# Mutating a minibinder against a mycobacterial MPT63-like protein

The target was an MPT63-like domain-containing protein from the Mycobacterium ulcerans group: MEFVATTMKTAVGAAAIAAASVFGAASASAAPPTIQGFGTSERLVDGPMVTSYTVGNLQLSDVTIPGYLPQGQLYSADVTARSVTGTITPLVSSFNARAANGDTYGVVNEVPAPGGLNPAPILQGNSQSGVLYFDVTGPPPNGVVYNDGVQDVLIWTSNV

The starting design was a 63-residue minibinder: SAEQEKARPINIRFARAKKEIIDLAKQGKFDEARRVYEAGQRDPEWPEEAKYQLARVRVRFEA

This is the structural model for those sequences.
């Protein structure tokens, strides 16, 4: 009876070593994303800087972006960026559209887009609003994601 | 505005560098990814948010 527990402990120990290695390398990777419905504000903390993003109105767009030929269909979303703390710069490339099956679509940022979100710095207490465009080459998106290059941080979705 | 027009190319340059770092890391080319990262951290025109995001990406190379 007691030897079965010893065998299980050995197998668990090997898995625990692998898990400990991953945990020791990723200081912030355990935090889950904020997930809320469209039209709500979600906060991004980047060291001393705090930004409030509000994303809404994800829809099919018939806008022509001069100098850009879509591979699929353009979708647009409205974004308001507000500095809560510090001088912040909206990082447009961190936004992606997302479909229910997990497919993601990058923002169009190769060229200026009509009404596009202003990428200039925002002083504390100020806000900027603009449009993000996504080139959708798969299923229709039902969400917008802010991904910091490591993980999803902020998610706006119709599935809340 | 003149600030918006100045900021747009900088934002695009950062997006390209971030993508390059991530793509190099996915290919296992960690020394090359580190060099792009270090060049970005020395760039005085990059936004502070971009530098914080780049530092979080770098942590995955050293795991």
């Amino acid at each position: 009876m007691e030897f079965v527990a010893t065998t299980m402990k050995t197998a668990v120990g090997a898995a625990a070593i692998a898990a400990a290695s991953v945990f020791g390398a990723a200081s912030a990777s355990a935090a889950p994303p904020t997930i809320q419905g469209f039209g709500t504000s979600e906060r991004l903390v980047d060291g001393p800087m705090v930004t409030s993003y509000t994303v809404g109105n994800l829809q099919l767009s018939d806008v022509t972006i001069p100098g850009y030929l879509p591979q699929g269909q353009l979708y647009s979303a409205d974004v308001t960026a507000r500095s809560v703390t510090g001088t912040i710069t909206p990082l447009v490339s961190s936004f992606n559209a997302r479909a229910a099956n997990g497919d993601t679509y990058g923002v169009v940022n190769e060229v200026p887009a009509p009404g596009g979100l202003n990428p200039a710095p925002i002083l504390q207490g100020n806000s900027q609003s603009g449009v993000l465009y996504f080139d959708v080459t798969g299923p229709p998106p039902n969400g917008v994601v802010y991904n910091d290059g490591v993980q999803d941080v902020l998610i706006w979705t119709s599935n809340v | 505005s003149a600030e918006q027009e100045k900021a747009r190319p900088i934002n695009i340059r950062f997006a390209r560098a971030k993508k390059e770092i991530i793509d190099l890391a996915k290919q296992g080319k960690f020394d090359e990814a580190r060099r792009v990262y270090e060049a970005g951290q020395r760039d005085p025109e990059w936004p502070e948010e971009a530098k914080y995001q780049l530092a979080r990406v770098r942590v995955r190379f050293e795991a």

The site consisted largely of loops. The binder's helix 1 ran past target residues P90, L91, S94, P112 and N118 to A120. Helix 3 also met the target's L91, along with the stretch from D46 to M49 and the region from Y146 to V150. All structures and outcomes here were predicted by computer, and none came from an experiment.

## The helix 3 face and the target's aspartates

The first mutant combined R8P, E49S and Q53Y. The binder's R8 had rested on target P112, and E49 on target D46, M49, I88, T89 and L91. Q53 had touched L91 and D148 and hydrogen-bonded to Y146. The prediction was that these changes made the binder less potent than the start. No reliable pose emerged, and although proline can disrupt a helix, no single mutation could be blamed.

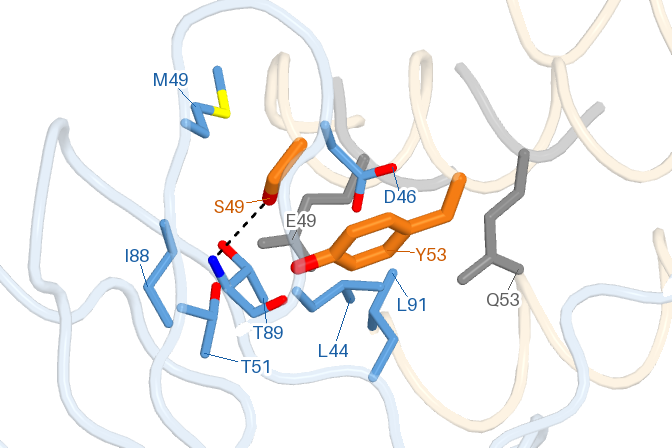
Q53Y and E49S near target D46, M49 and L91, with old side chains gray, new ones orange and target residues blue. Only one of the repeated predictions is pictured each time, with dashes for its possible hydrogen bonds; the description keeps to bonds found in a majority of the models.

Q53F alone replaced the glutamine bonded to target Y146 with an aromatic ring. It was predicted to be unfavorable for binding. The pose was uncertain, but phenylalanine cannot form that hydrogen bond, which may have mattered.

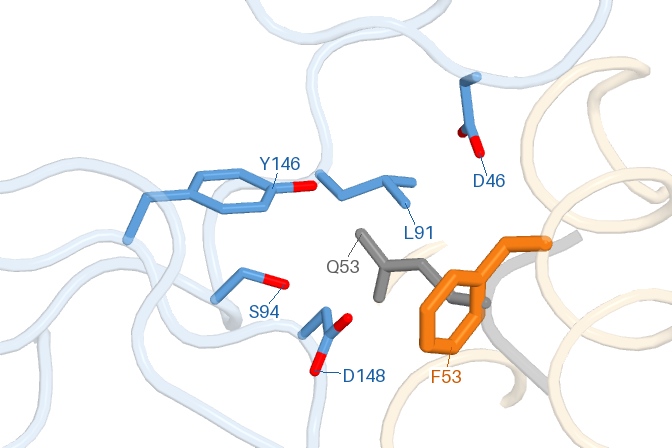
Q53F beside target L91, Y146 and D148.

Y52K swapped out a tyrosine that lay along target D46, G47, P48 and M49. Taken alone, this mutant was expected to bind less tightly than the start. Its contacts could not be assigned, but a flexible lysine might cover that loop less well than a flat ring, even with an aspartate nearby.

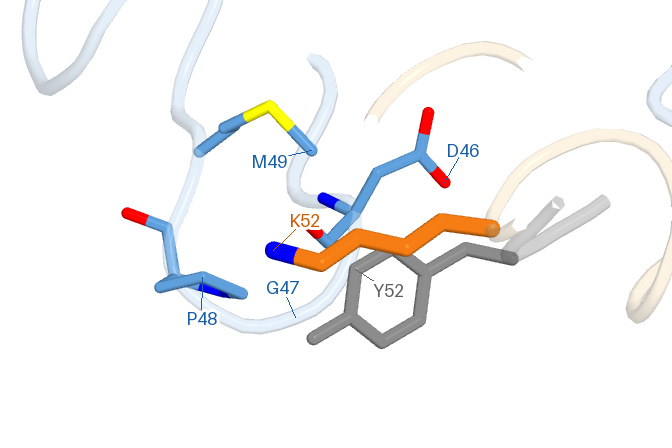
Y52K laid onto the earlier pose, alongside target D46 to M49.

K18G, R56V and R60I came together. The binder's K18 had hydrogen-bonded to target S94, R56 had formed a salt bridge with D148, and R60 had leaned on V150. The takeaway: predicted binding deteriorated sharply. There was no dependable pose, though the removal of polar partners and the addition of a helix-loosening glycine were both plausible costs.

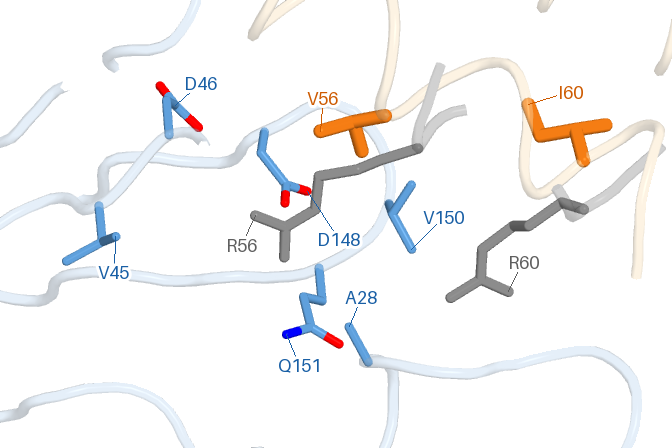
R56V and R60I laid onto the earlier pose, near target D46, D148 and V150.

## The edges of helix 1 and the middle of helix 3

I12Y enlarged a helix 1 residue that only grazed target N109 and E110. Judged against the start, its computed effect on binding was a reduction. With no trustworthy structure, the contacts offered no explanation.

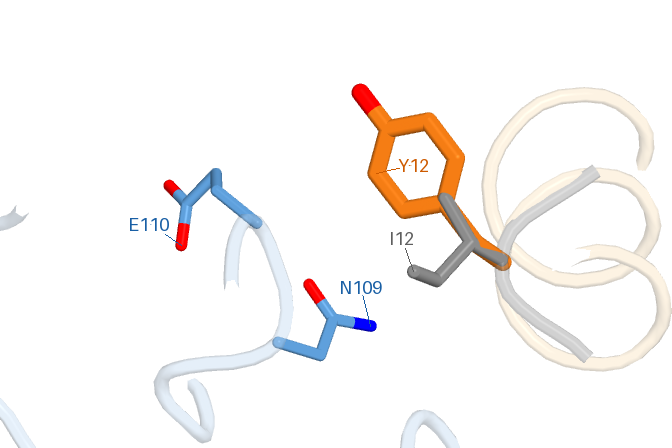
I12Y laid onto the earlier pose, by target N109 and E110.

Q53R put a positive charge where glutamine had met target L91, Y146 and D148. In the model, it left the binder less potent. The arginine could not be placed reliably. As with phenylalanine, a larger side chain may have fitted this spot poorly.

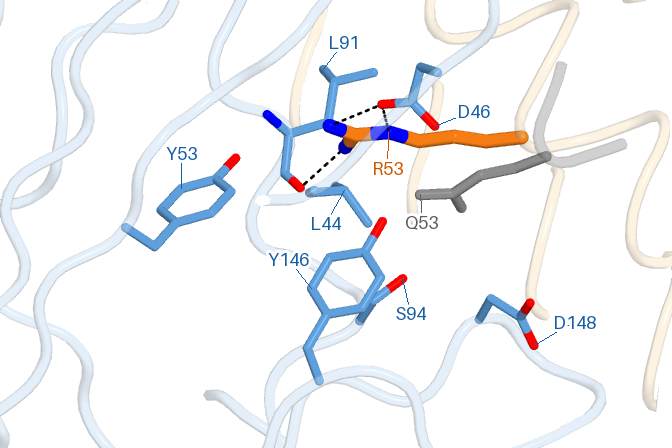
Binder mutation Q53R among target D46, L91, Y146 and D148.

The next mutant carried A15Q, Y52M and R60P. The binder's A15 had brushed target S93, Y52 had covered D46 to M49, and R60 had touched V150. The combination was unfavorable for predicted binding. Its pose was unresolved. Proline within helix 3 was one suspect and the missing aromatic ring another.

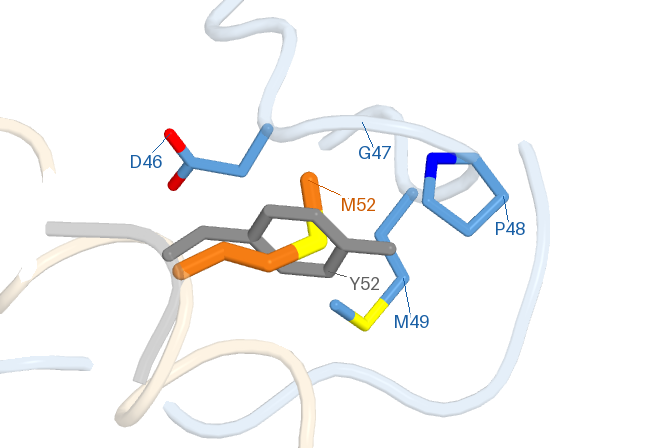
Y52M laid onto the earlier pose, next to target D46, G47, P48 and M49.

Q4R changed a glutamine that sat against target N118, near the beginning of helix 1. On its own, it was predicted to bind less tightly than the start. No clear pose showed why, though a long, charged side chain may not suit this edge.

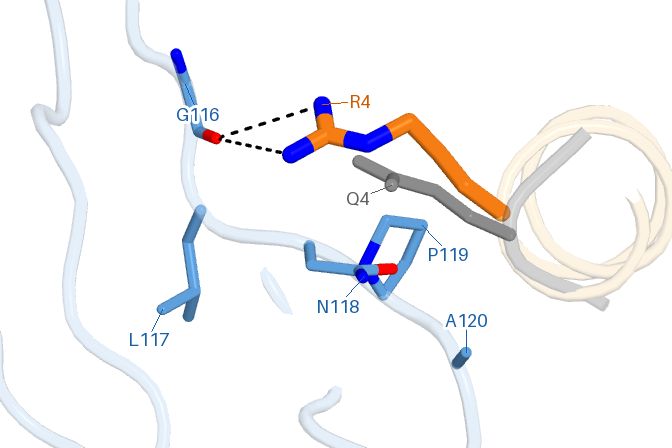
Q4R by the target stretch from G116 to A120.

Q4H, E49K and V57Y altered three separate contacts: Q4 with target N118, E49 with the patch around M49 and I88, and V57 with G149 and V150. Here, modelled binding deteriorated greatly. Without a settled pose, the charge reversal at 49 could not be disentangled from the new rings at 4 and 57.

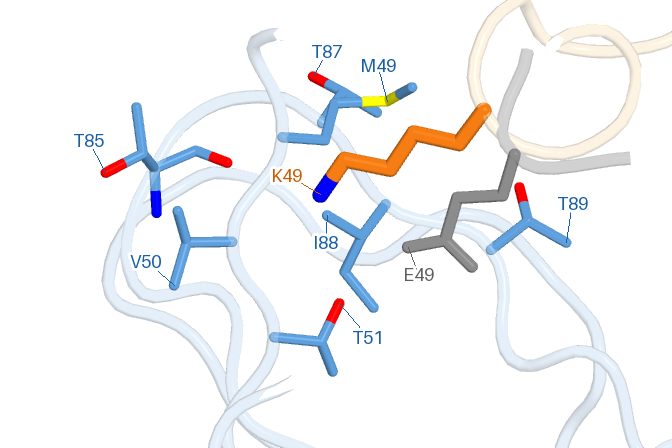
Binder mutation E49K laid onto the earlier pose, near target M49, I88 and T89.

A15V added bulk to an alanine that scarcely reached target S93. The effect was a reduction in predicted binding, so the start remained the best design so far. The geometry was again unclear. Valine's branched side chain is less comfortable in a helix than alanine, and space may also have been tight.

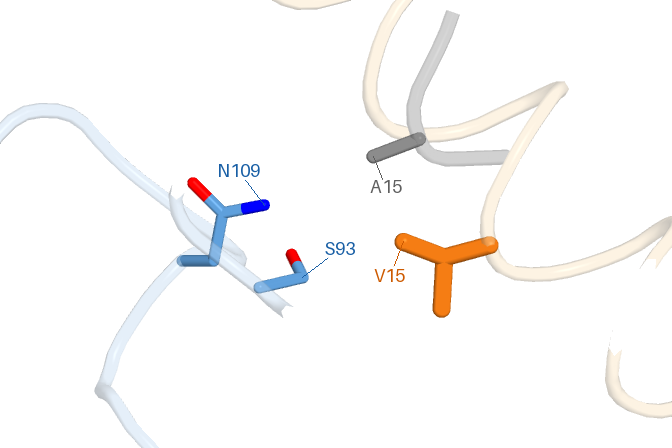
A15V near target S93 and N109.

## The ends of helix 3 and their neighboring loops

E49N put a shorter, neutral amide in place of the glutamate that lay against target D46, M49, I88, T89 and L91. It was predicted to make the binder far more potent, and this mutant became the best design so far. The pose shifted. N49 nestled against target M49 and I88 and hydrogen-bonded to the backbone of T89, while the binder's Q53 lost contact with L91.

A likely reading is that glutamate had held a negative charge beside an aspartate and several greasy side chains. Asparagine removed that charge while offering a group able to donate or accept hydrogen bonds. Serine and lysine had removed the negative charge too, but only in the company of other mutations.

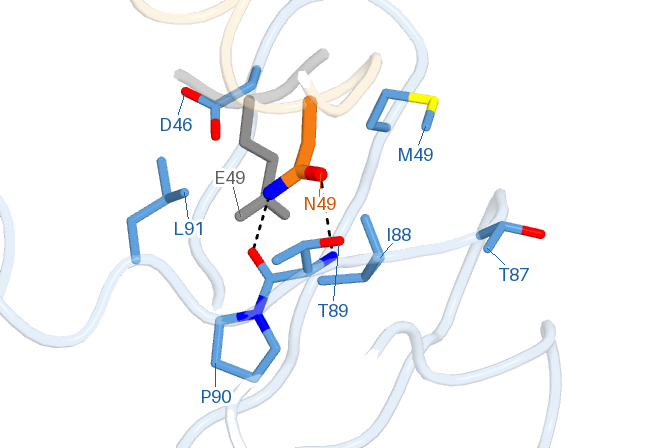
Binder mutation E49N among target D46, M49, I88, T89 and L91.

With N49 carried forward, A63Q changed the binder's terminal residue, which had no lasting contact with the target. It was computed to be roughly neutral for binding and was not kept. The pose moved, but glutamine found no steady partner either, probably explaining the indifference.

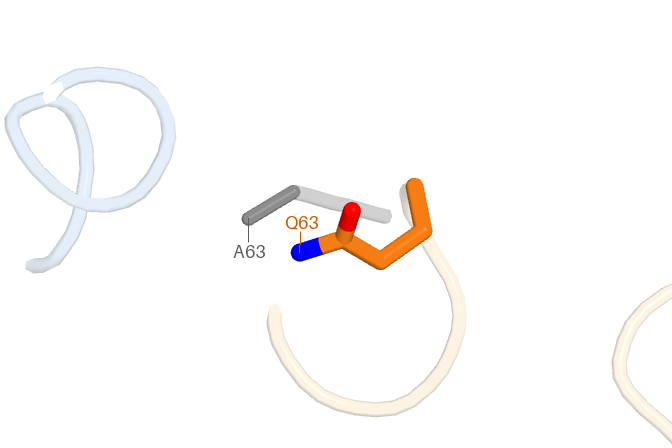
A63Q, with the old binder laid onto the new pose and no target residue close enough to draw.

Q4A, Y52L and A63L followed. Q4 had touched target N118, Y52 had spanned D46 to M49, and A63 had no regular partner. This mutant was expected to bind about as tightly as the best design so far, which stayed in place.

In a shifted pose, A4 only skimmed target N118 to A120, L52 touched just D46, and L63 stayed free. The binder's Q53 gained contact with L91 and a hydrogen bond to S94, and V57 met G149, while K18 let go of D148 and I22 of G149. Gains and losses may have cancelled out.

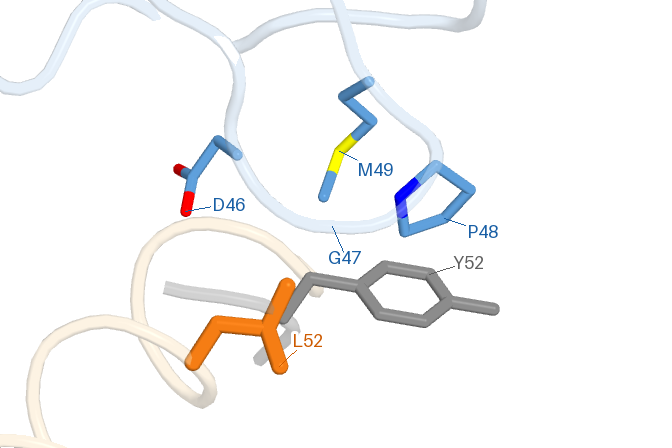
Y52L beside target D46, G47, P48 and M49.

W46F shrank an aromatic residue in the loop before helix 3, where tryptophan made no consistent target contact. Its predicted effect was an improvement, and it joined N49 in the best design so far.

F46 had no stable target contact either, but the binder settled differently. Its I12, Q53 and V59 now met target N109, L91 and V150, respectively. Meanwhile, K18 lost its hydrogen bond to the D148 backbone, Y52 its contact with M49, and R56 its salt bridge with D46. The benefit was presumably indirect, perhaps through the way the loop positioned the helices.

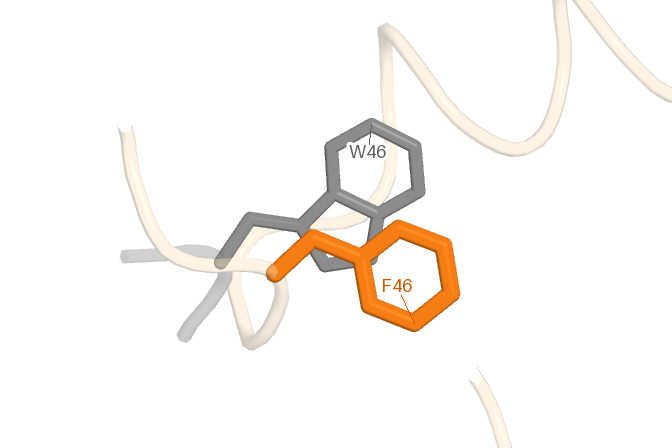
W46F, with no target residue close enough to draw.

## The center of the site and its flanking loops

Q53R was tried again, now alongside F46 and N49. The glutamine touched target L91 and D148 and hydrogen-bonded to Y146. Relative to the best design so far, the mutation was predicted to make the binder far less potent.

R53 formed salt bridges with target D46 and D148, hydrogen-bonded to the V45 backbone, and pressed against L44 and L91. The binder's Y52 regained M49, but I12 left N109, and the bond to Y146 was gone. Attractive contacts can mislead: fitting in a large, charged group and stripping away its water may have cost more than the salt bridges repaid.

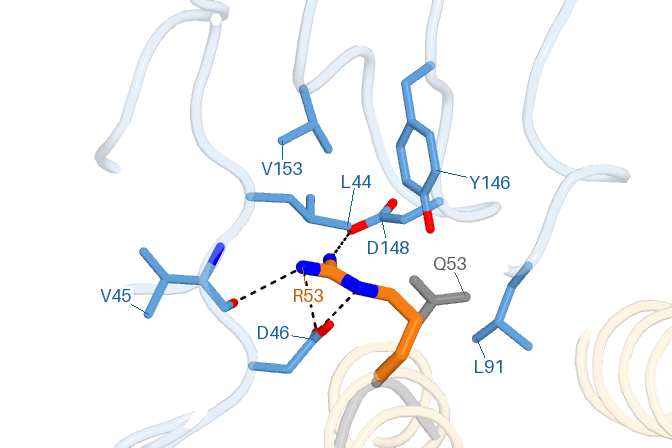
Q53R among target L44, V45, D46, L91, Y146 and D148.

Another mutant combined Q4A, P9L and R60Y. Q4 had rested on target N118 and P119, P9 had no steady contact, and R60 had hydrogen-bonded to the G149 backbone. The set was favorable for predicted binding, and all three were carried forward.

Y60 kept the backbone bond and laid its ring against target G149 and V150. A4 made only glancing contact, and L9 stayed off the interface. Elsewhere, the binder's R8 and K18 gained hydrogen bonds to the backbones of N109 and D148, Y52 met M49, and Q53 lost D148. Better packing at 60 or a steadier helix 1 without proline could have helped, but neither change was tested alone.

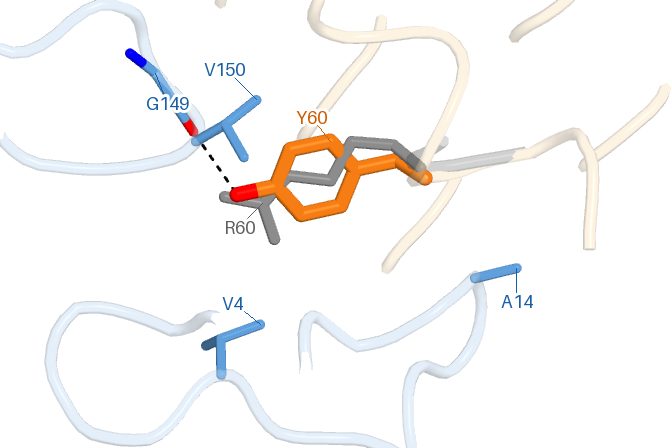
R60Y near target G149 and V150, with the old binder laid onto the new pose.

R8I, E48F and Y60I were then made together. R8 had hydrogen-bonded to the target backbone at N109 and E110 and lain along V111 and P112. E48 had touched M49, and Y60 had engaged G149 and V150. This mutant was expected to bind far less tightly than the best design so far, and it was dropped.

As the pose shifted, I8 met target P112 and P119, F48 met P48 and M49, and I60 retained only V150. The binder's N11 gained packing and Y52 a bond to the G47 backbone, but K18 lost D148 and N49 lost I88. Isoleucine side chains cannot hydrogen-bond, a plausible cost at both 8 and 60, though each mutation's share was unknown.

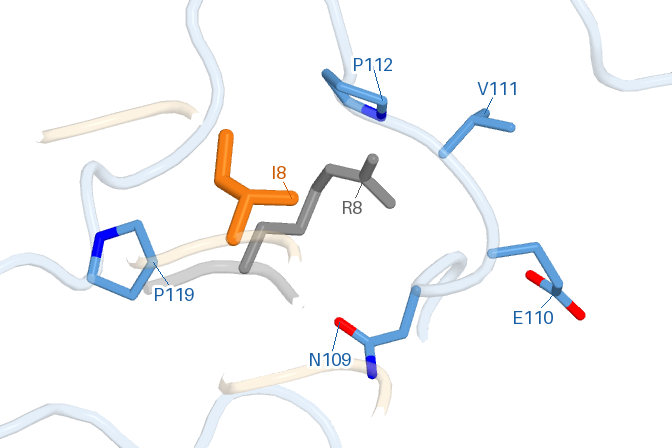
R8I beside target N109 to P112 and P119.

## The whole interface

The best design overall carried Q4A, P9L, W46F, E49N and R60Y, and its predicted binding was far better than the start's, with a confidently modelled interface: SAEAEKARLINIRFARAKKEIIDLAKQGKFDEARRVYEAGQRDPEFPENAKYQLARVRVYFEA

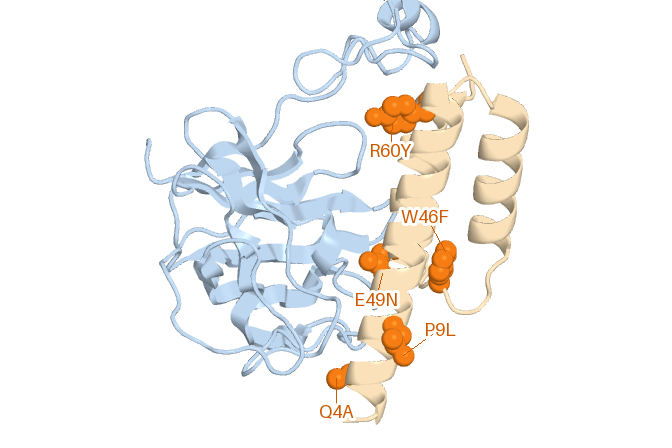
The final complex, with the target pale blue, the binder pale orange and side chains that differ from the start as orange spheres.

For this target, the predictions favored neutral amides at the heart of helix 3. Asparagine at binder position 49 reached the target's T89 backbone and gave the clearest gain. Glutamine at 53, bonded to target D46 and Y146, beat both phenylalanine and arginine. Around them, the binder's F14 and A50 covered L91, R56 paired with D46 and D148, and tyrosines at 52 and 60 lay along the loops at P48 and V150. Leucine at 52 was tolerated in one combination.

On helix 1, the favored design used polar side chains, R8, N11 and K18, to reach the target's backbone. It also had a small residue at 4 and no proline at 9, although support for these choices came from contacts or combined mutations. Phenylalanine at 46, away from the interface, was preferred to tryptophan in its own right.

The predictions argued against glutamate at binder position 49, lysine at 52, larger residues at 53, arginine at 4, tyrosine at 12 and valine at 15. More tentatively, they discouraged adding prolines to the helices or trading hydrogen-bonding side chains at 8, 18, 56 and 60 for nonpolar ones.